# Tuning an antibody against a nematode TPR domain

The antibody in this tutorial covers a short acidic loop, the end of the helix leading into it, and several basic side chains on neighboring helices. This surface belongs to a TPR_REGION domain-containing protein from Strongyloidea, and the sequence shown may be just one domain of it.

Target sequence: MVTKLTSAESLKDAGNDAMKREQWKEANDCYTDALHLTSDDDKTLRATLYRNRSLSRLKQGDFEGAESDCTKGMR

Starting antibody Fv: VH: EVQLLESGGGLVQPGGSLRLSCAASGLTISTNNLTWVRQAPGKGLEWVSGISYSESERYYADSVKGRFTISRDNSKNTLYLQMNSLRAEDTAVYYCAKDPKPFLSSEYWGQGTLVTVSS VL: DIQMTQSPSSLSASVGDRVTITCRSSQGIDDELAWYQQKPEKAPQSLIYTAYKRASGVPSRFSGSGSGTDFTLTISNLQPEDFATYYCQQLDDESGTFGGGTKVEIK

Co-folded model of the target and the binder:
Amino acid sequence: MVTKLTSAESLKDAGNDAMKREQWKEANDCYTDALHLTSDDDKTLRATLYRNRSLSRLKQGDFEGAESDCTKGMR
Amino acid sequence: EVQLLESGGGLVQPGGSLRLSCAASGLTISTNNLTWVRQAPGKGLEWVSGISYSESERYYADSVKGRFTISRDNSKNTLYLQMNSLRAEDTAVYYCAKDPKPFLSSEYWGQGTLVTVSS
Amino acid sequence: DIQMTQSPSSLSASVGDRVTITCRSSQGIDDELAWYQQKPEKAPQSLIYTAYKRASGVPSRFSGSGSGTDFTLTISNLQPEDFATYYCQQLDDESGTFGGGTKVEIK
Repeated sequence: MVTKLTSAESLKDAGNDAMKREQWKEANDCYTDALHLTSDDDKTLRATLYRNRSLSRLKQGDFEGAESDCTKGMR
Repeated sequence: EVQLLESGGGLVQPGGSLRLSCAASGLTISTNNLTWVRQAPGKGLEWVSGISYSESERYYADSVKGRFTISRDNSKNTLYLQMNSLRAEDTAVYYCAKDPKPFLSSEYWGQGTLVTVSS
Repeated sequence: DIQMTQSPSSLSASVGDRVTITCRSSQGIDDELAWYQQKPEKAPQSLIYTAYKRASGVPSRFSGSGSGTDFTLTISNLQPEDFATYYCQQLDDESGTFGGGTKVEIK
């Protein structure tokens, strides 16, 4: 329980660090791994992860993925 | 050892009602999302309903909306499916299963309980 | 609901064959797809999560691939115990829609 939430938050933070270093692919992978560790009950965290991944995808030129993530992050 | 045990199935006439139970052991349903999945004889799997462990969200397939109600009792560690206005097409084996999200480890399925809706 | 179209609905194969099963979603679901194996009169069992990760204890002859809308389960070097029905499930939203299934039969 606690370890699960900590792991997803740590991956989010790693993704944010990758974004600061302009490592868009690394950031995308981190946010994706973080999402895999969440459930539908983690609404706020999932919304943040989708919004952040939308930005990393936009930077990589994945506009369809960015649009999909943006929509999921607005919930 | 995790076990999910469904019960409450049986023969019922169209328009009737049944309540299915899924008793969990080795898994605390207050921190794990559970679902109902059904399978008509000789047919494929059909997701029926899911409930978040916080009970803030309940989800239903279009085919059962308005007729089925998912619920749970954390003190009994048991998931329920109240089925009203039953139709012949609801005839199936009903499985209780742990939601595959998060994608961390093995998923758990019960052995199923048969519901037959027939005059 | 996100619709999942699985094909073929059935196939015949021999031990040692390589078989391929596909699922297509009605909208993009990223990698949020799982594969299951079901043997007669048994509950389904998990094979693949996140389109490509094998569940614990699943042999390496099972592999998954794809993202977005098109997904593939491949069984290499088919074994006698692999004759079963296979299902995909999308997990992108809360509805958890399944594909129609693929029955793999002995030729």

Residues are numbered sequentially along each chain, not by an antibody scheme. Every structure and every effect on binding described here comes from computation rather than experiment.

In the starting model, heavy-chain CDR-H1 and CDR-H2 gather around target Asp41, while CDR-H3 lies along the target from His36 to Asp40. The light chain also meets target His36 and forms salt bridges with target Arg53, Arg57 and Lys72. Each mutant is made from, and compared with, the current lead, which at first is the starting design.

## Light-chain E32K

Q: Light-chain Glu32, in CDR-L1, only grazes target His36. What happens when its charge is reversed?

A: The swap is predicted to impair binding, so the starting design stays. Lys32 forms a salt bridge with target Asp29 and rests against target Thr32, but it also approaches target Lys25, and the antibody sits in a different pose. Repulsion or the repositioning may outweigh the new bridge.

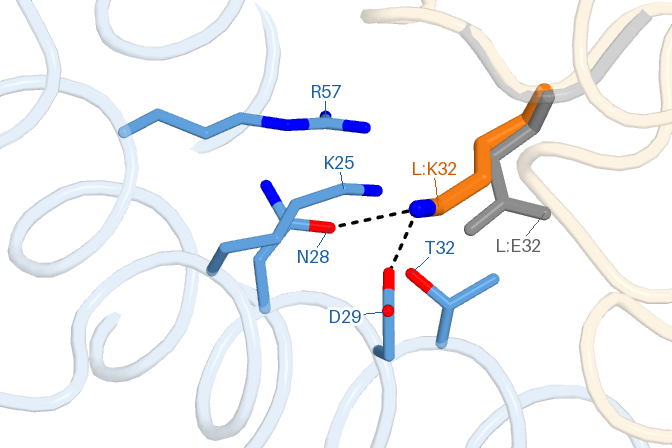
Light-chain E32K, with the old binder laid onto the new pose, shows the old side chain in gray, the new one in orange, and target Lys25, Asn28, Asp29, Thr32 and Arg57 in blue. Only one of the repeated predictions is pictured each time, with dashes for its possible hydrogen bonds; a bond that most other predictions lack is treated as absent in the text.

## Heavy-chain F103Y

Q: Heavy-chain Phe103, in CDR-H3, lies against target His36, and their backbones share a hydrogen bond. Does adding a hydroxyl to the ring matter?

A: The calculation favors this mutant, which becomes the current lead. Tyr103 keeps the same interactions with target His36, while heavy-chain Pro102 loses touch with target Lys4. A more polar ring may suit this spot, but the contacts do not explain the gain.

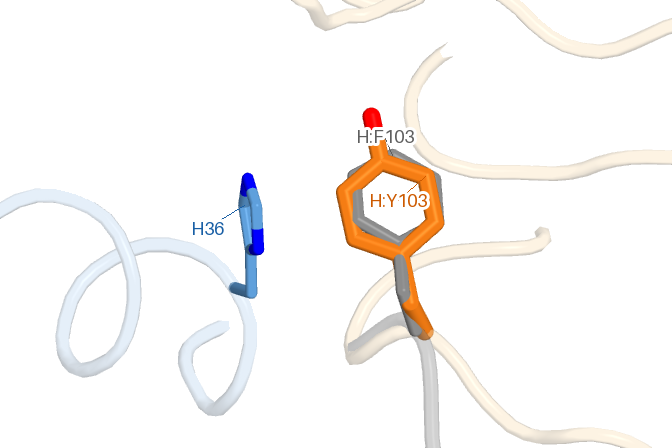
Heavy-chain F103Y is shown beside target His36.

## Heavy-chain S52E and L104F, light-chain E94R

Q: Heavy-chain Ser52, in CDR-H2, hydrogen-bonds to target Asp41, and heavy-chain Leu104, in CDR-H3, has no lasting contact in the current lead. Light-chain Glu94, in CDR-L3, pairs with target Arg75 but presses against the like-charged target Asp40. How do glutamate, phenylalanine and arginine fare in their respective places?

A: Together they are predicted to improve binding, and all three join F103Y in the current lead. Glu52 trades the hydrogen bond for a salt bridge with target Lys43, though it lies against the acidic Asp41. Phe104 reaches target Leu37. Arg94 gives up the bridge to target Arg75 and sits near target Lys43, while still touching Asp40.

Better hydrophobic packing and less negative charge beside target Asp40 are plausible reasons, but no single swap can take the credit.

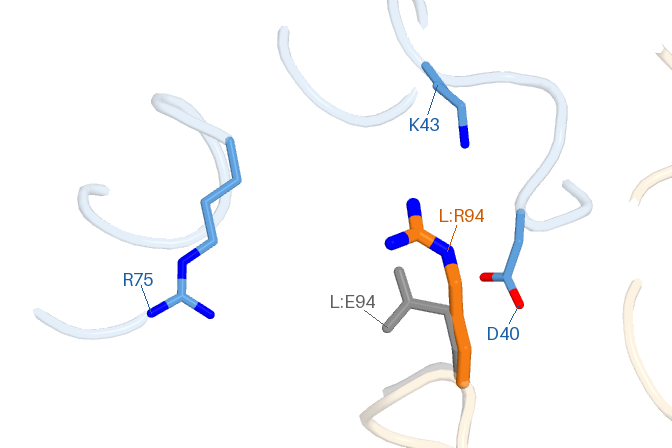
Light-chain E94R is shown with target Asp40, Lys43 and Arg75.

## Heavy-chain S54R

Q: Heavy-chain Ser54, in CDR-H2, hydrogen-bonds to target Asp41 through both backbone and side chain. What does arginine do next to this acid?

A: It is strongly disfavored by the calculation, and the current lead stands. The antibody can no longer be placed reliably, so its new contacts are unknown. A small hydroxyl probably fits around target Asp41 in a way that a long side chain cannot, even with a complementary charge.

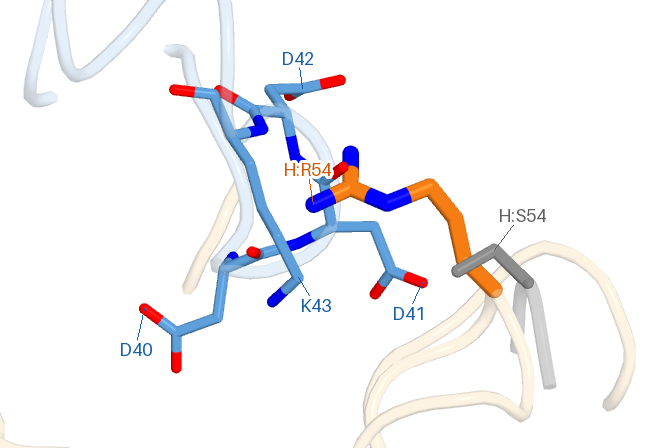
Heavy-chain S54R is laid onto the earlier design's pose, near target Asp40, Asp41, Asp42 and Lys43.

## Heavy-chain S54P and F104V, light-chain D31Y

Q: Heavy-chain Ser54 holds target Asp41, heavy-chain Phe104 leans on target Leu37, and light-chain Asp31, in CDR-L1, hydrogen-bonds to target His36. What follows from swapping in proline, valine and tyrosine?

A: This mutant is predicted to impair binding severely and is set aside. No dependable pose emerges. Proline lacks both a hydroxyl and a backbone NH, valine has less reach than phenylalanine, and tyrosine replaces a small acid with a large ring. Any of these could be responsible.

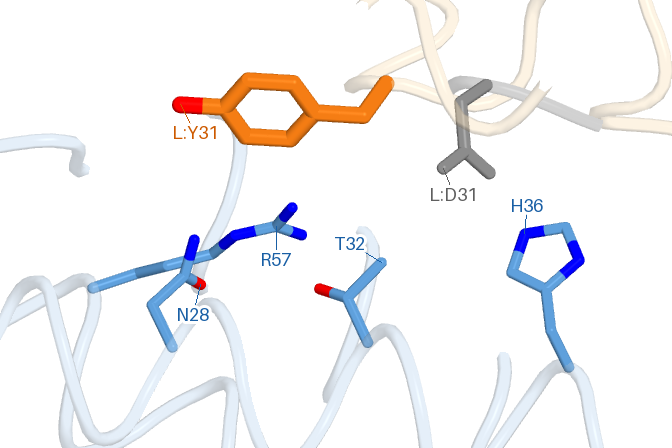
Light-chain D31Y is shown with target Asn28, Thr32, His36 and Arg57.

## Heavy-chain N33D and Y59W, light-chain T50G

Q: Heavy-chain Asn33, in CDR-H1, hydrogen-bonds to target Asp41, and heavy-chain Tyr59, in CDR-H2, just brushes target Lys43. Light-chain Thr50, in CDR-L2, sits against target His36. How does the interface respond to aspartate, tryptophan and glycine?

A: The calculation heavily disfavors the combination and leaves its pose uncertain, so the current lead is kept. Asp33 may repel target Asp41, and glycine would remove the side chain that meets target His36. Neither effect can be separated from that of the larger ring at heavy-chain position 59.

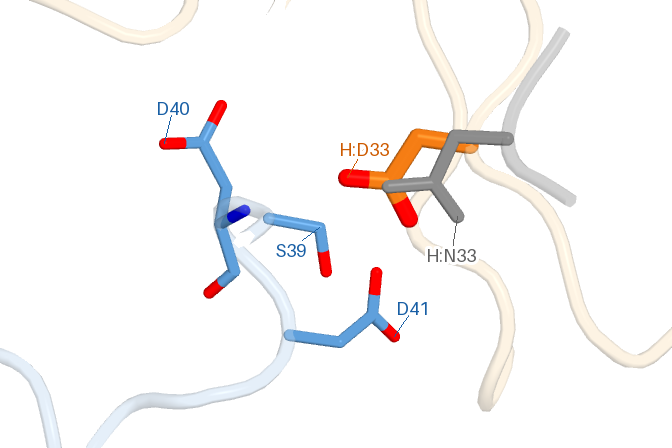
Heavy-chain N33D is laid onto the earlier design's pose, beside target Ser39, Asp40 and Asp41.

## Heavy-chain E52S, P100L and Y103G

Q: In the heavy chain, Glu52 bridges to target Lys43, Pro100 of CDR-H3 makes no consistent contact, and Tyr103 engages target His36. What if they become serine, leucine and glycine?

A: The swaps are predicted to impair binding greatly, and none is kept. The model offers no trustworthy placement. Ser52 is compatible with the starting pose, so suspicion falls on CDR-H3, where losing a proline and gaining a glycine could loosen the loop as well as remove a ring. This mutant alone cannot confirm that.

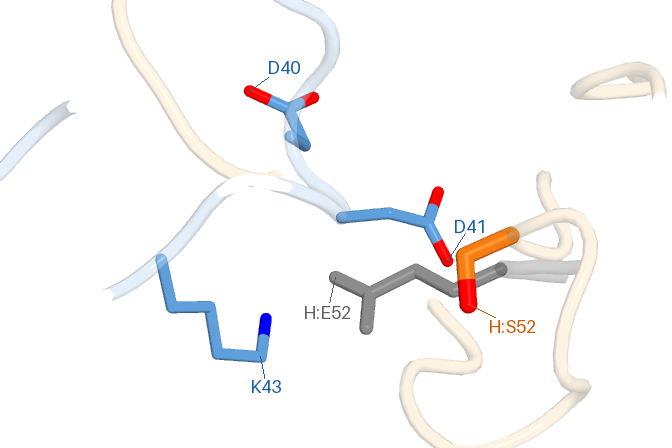
Heavy-chain E52S is laid onto the earlier design's pose, with target Asp40, Asp41 and Lys43.

## Heavy-chain Y53W and Y103L, light-chain D92Y

Q: Heavy-chain Tyr53, in CDR-H2, touches target Asp41 and makes a backbone hydrogen bond to it. Heavy-chain Tyr103 lies on target His36, and light-chain Asp92, in CDR-L3, forms a salt bridge with target Lys72. What comes of more hydrophobic residues at all three sites?

A: The mutant is sharply disfavored by the calculation and goes no further. Without a reliable pose, the cause stays open. Tyr92 cannot form the salt bridge, Leu103 may match a histidine ring less well, and Trp53 may crowd the target's loop.

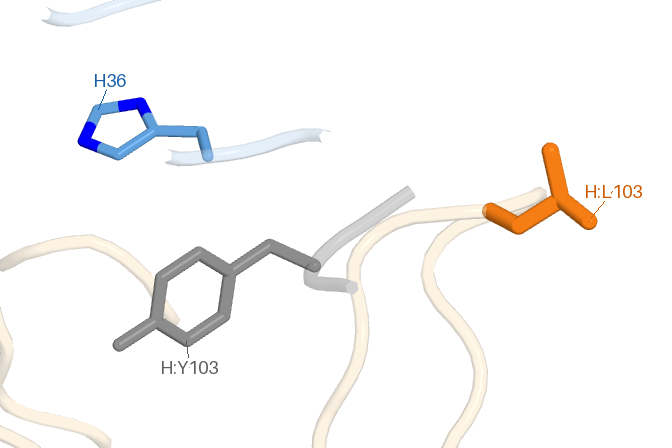
Heavy-chain Y103L is laid onto the earlier design's pose, next to target His36.

## Heavy-chain Y53T, S54R and F104K

Q: Heavy-chain Tyr53 and Ser54 both grip target Asp41, while heavy-chain Phe104 covers target Leu37. How does Arg54 fare in the company of Thr53 and Lys104?

A: This set is predicted to impair binding, though less drastically than S54R alone, and the current lead is unchanged. Thr53 keeps the backbone hydrogen bond to target Asp41 and also bonds to it through its side chain. Arg54 leaves Asp41 for a salt bridge with target Asp42, and Lys104 finds no stable partner.

Threonine's hydroxyl may partly stand in for the one lost from Ser54, while losing contact with target Leu37 may carry its own cost.

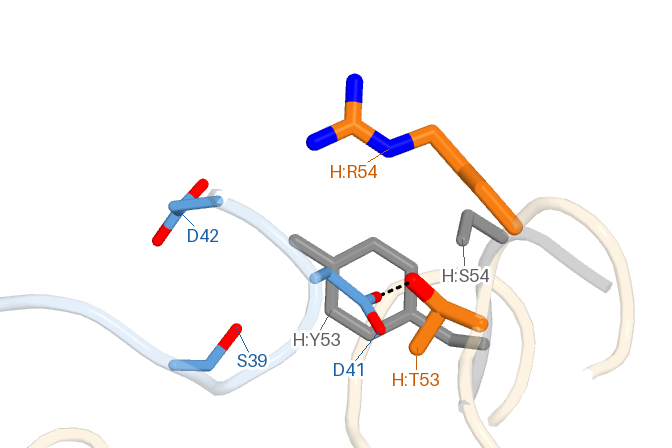
Heavy-chain Y53T and S54R are shown with target Ser39, Asp41 and Asp42.

## Heavy-chain E52M

Q: Heavy-chain Glu52 pairs with target Lys43 while lying against target Asp41. What does an uncharged side chain of similar length do here?

A: Predicted binding is about the same, so Glu52 stays. Met52 nestles against target Asp40, Asp41 and Lys43, and heavy-chain Glu55 picks up a salt bridge with that lysine. Packing, relief from repulsion and the substitute bridge may balance what is lost.

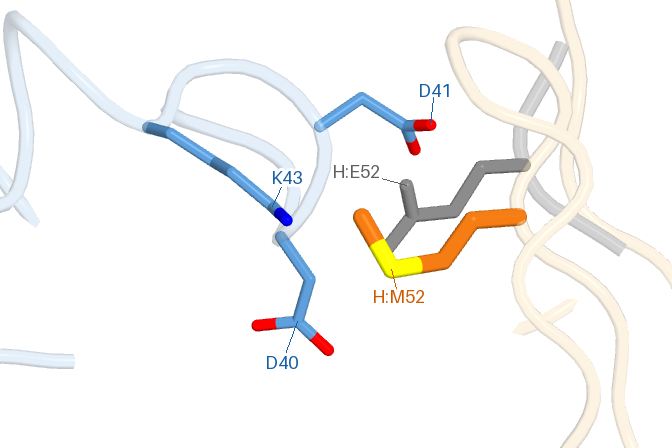
Heavy-chain E52M is shown among target Asp40, Asp41 and Lys43.

## Light-chain T50S

Q: Light-chain Thr50 rests against target His36. What is the effect of removing its methyl group while keeping its hydroxyl?

A: The swap is predicted to impair binding by a wide margin, and Thr50 is retained. Yet Ser50 still touches target His36 and now hydrogen-bonds to it. Light-chain Lys53 also gains a salt bridge with target Asp33 and a hydrogen bond to target His36. These contacts do not account for the loss, although the methyl may help with local shape.

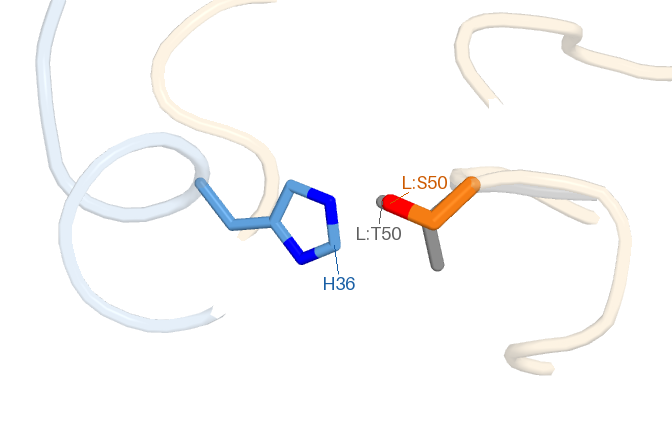
Light-chain T50S is shown beside target His36.

## Light-chain D31N

Q: Light-chain Asp31 hydrogen-bonds to target His36. How does a neutral amide of nearly the same shape compare?

A: The calculation strongly disfavors it and cannot settle on a pose, so Asp31 remains. Since asparagine can also form hydrogen bonds, the carboxylate itself probably matters, perhaps as a stronger acceptor for the histidine.

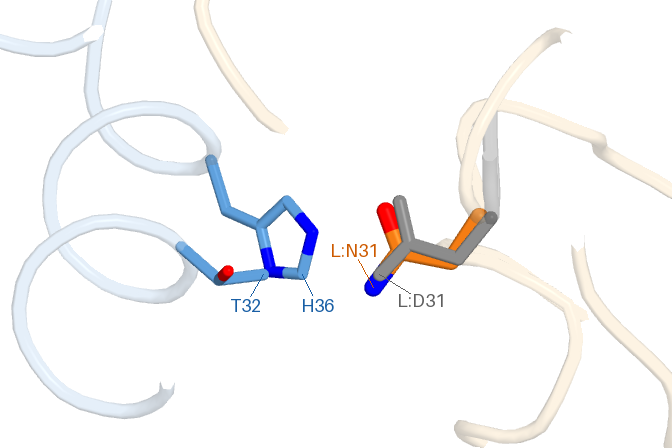
Light-chain D31N is laid onto the earlier design's pose, near target Thr32 and His36.

## Heavy-chain P102I

Q: Heavy-chain Pro102, in CDR-H3, fits against target Leu37, Thr38 and Ser39. What happens with isoleucine, a larger hydrophobic residue?

A: Isoleucine is predicted to impair binding markedly and is not adopted. No credible arrangement of the complex results. Proline's compact ring and restricted backbone likely shape CDR-H3 to follow this stretch of the target.

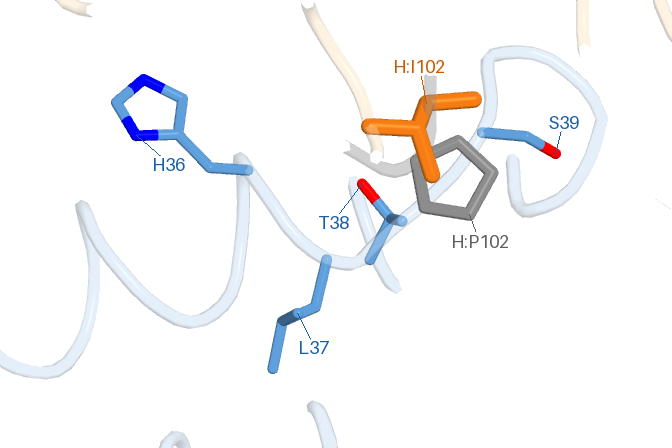
Heavy-chain P102I is shown with target His36, Leu37, Thr38 and Ser39.

## Light-chain R94K

Q: Light-chain Arg94 touches target Asp40, with target Lys43 close by. Does it matter which basic residue sits here?

A: The calculation has no clear preference, and the current lead keeps Arg94. Lys94 has the same neighbors, which suggests that arginine's guanidinium group is not specifically needed.

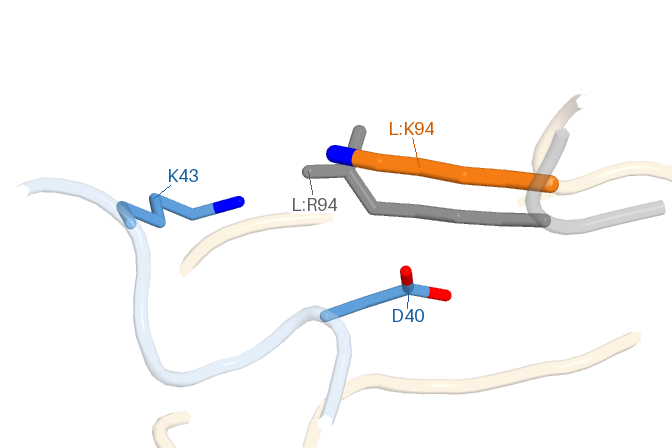
Light-chain R94K is shown with target Asp40 and Lys43.

## Light-chain K53Y

Q: Light-chain Lys53, in CDR-L2, makes only glancing contact with target Asp33 and His36. How does tyrosine fare at this edge of the interface?

A: It is heavily disfavored by the calculation, so Lys53 stays. The pose is too uncertain to reveal new contacts. The lysine may supply longer-range attraction to target Asp33, or a rigid ring may not fit here.

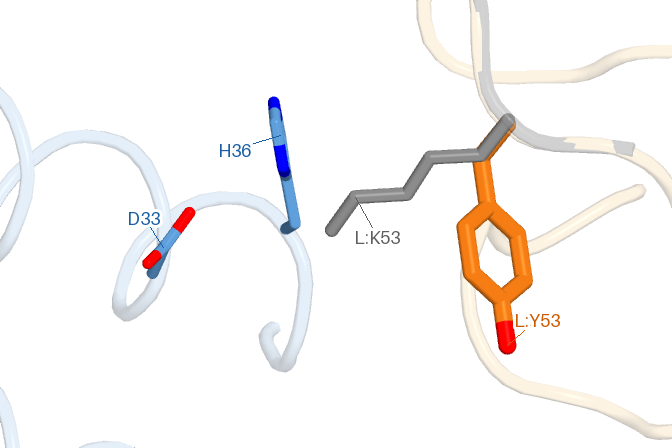
Light-chain K53Y is laid onto the earlier design's pose, beside target Asp33 and His36.

## The final design

The best design overall carries heavy-chain S52E, F103Y and L104F with light-chain E94R. It is predicted to bind far better than the starting antibody, and its modelled interface is moderately confident.

Final sequence: VH: EVQLLESGGGLVQPGGSLRLSCAASGLTISTNNLTWVRQAPGKGLEWVSGIEYSESERYYADSVKGRFTISRDNSKNTLYLQMNSLRAEDTAVYYCAKDPKPYFSSEYWGQGTLVTVSS VL: DIQMTQSPSSLSASVGDRVTITCRSSQGIDDELAWYQQKPEKAPQSLIYTAYKRASGVPSRFSGSGSGTDFTLTISNLQPEDFATYYCQQLDDRSGTFGGGTKVEIK

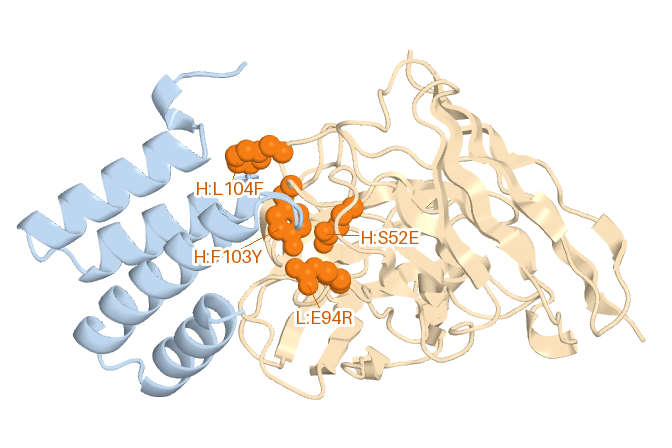
The whole final complex shows the target in pale blue, the binder in pale orange, and the side chains that differ from the start as orange spheres.

## What this target wants from a binder

Around target Asp41, the predictions favor neutral hydrogen-bond donors: heavy-chain Asn33, the backbone at heavy-chain position 53, and the small heavy-chain Ser54. Around target His36 and Leu37, they favor rings in CDR-H3, namely heavy-chain Pro102, Tyr103 and Phe104, although Phe104 is never tested alone. Light-chain Asp31 and Thr50 complete that patch, with light-chain Lys53 at its edge.

The favored model also matches charges. Heavy-chain Lys101 and light-chain Arg94 sit by target Asp40, and heavy-chain Glu57 meets target Lys43. Light-chain Asp30 pairs with target Arg53 and Arg57, and light-chain Asp92 with target Lys72. There is room for glutamate or methionine at heavy-chain position 52, and for arginine or lysine at light-chain position 94.

The predictions argue against arginine at heavy-chain position 54, lysine at light-chain position 32, tyrosine at light-chain position 53, and stripping CDR-H3 of its rings. They call for particular care beside target His36, where even the conservative light-chain swaps D31N and T50S carry a large computed cost.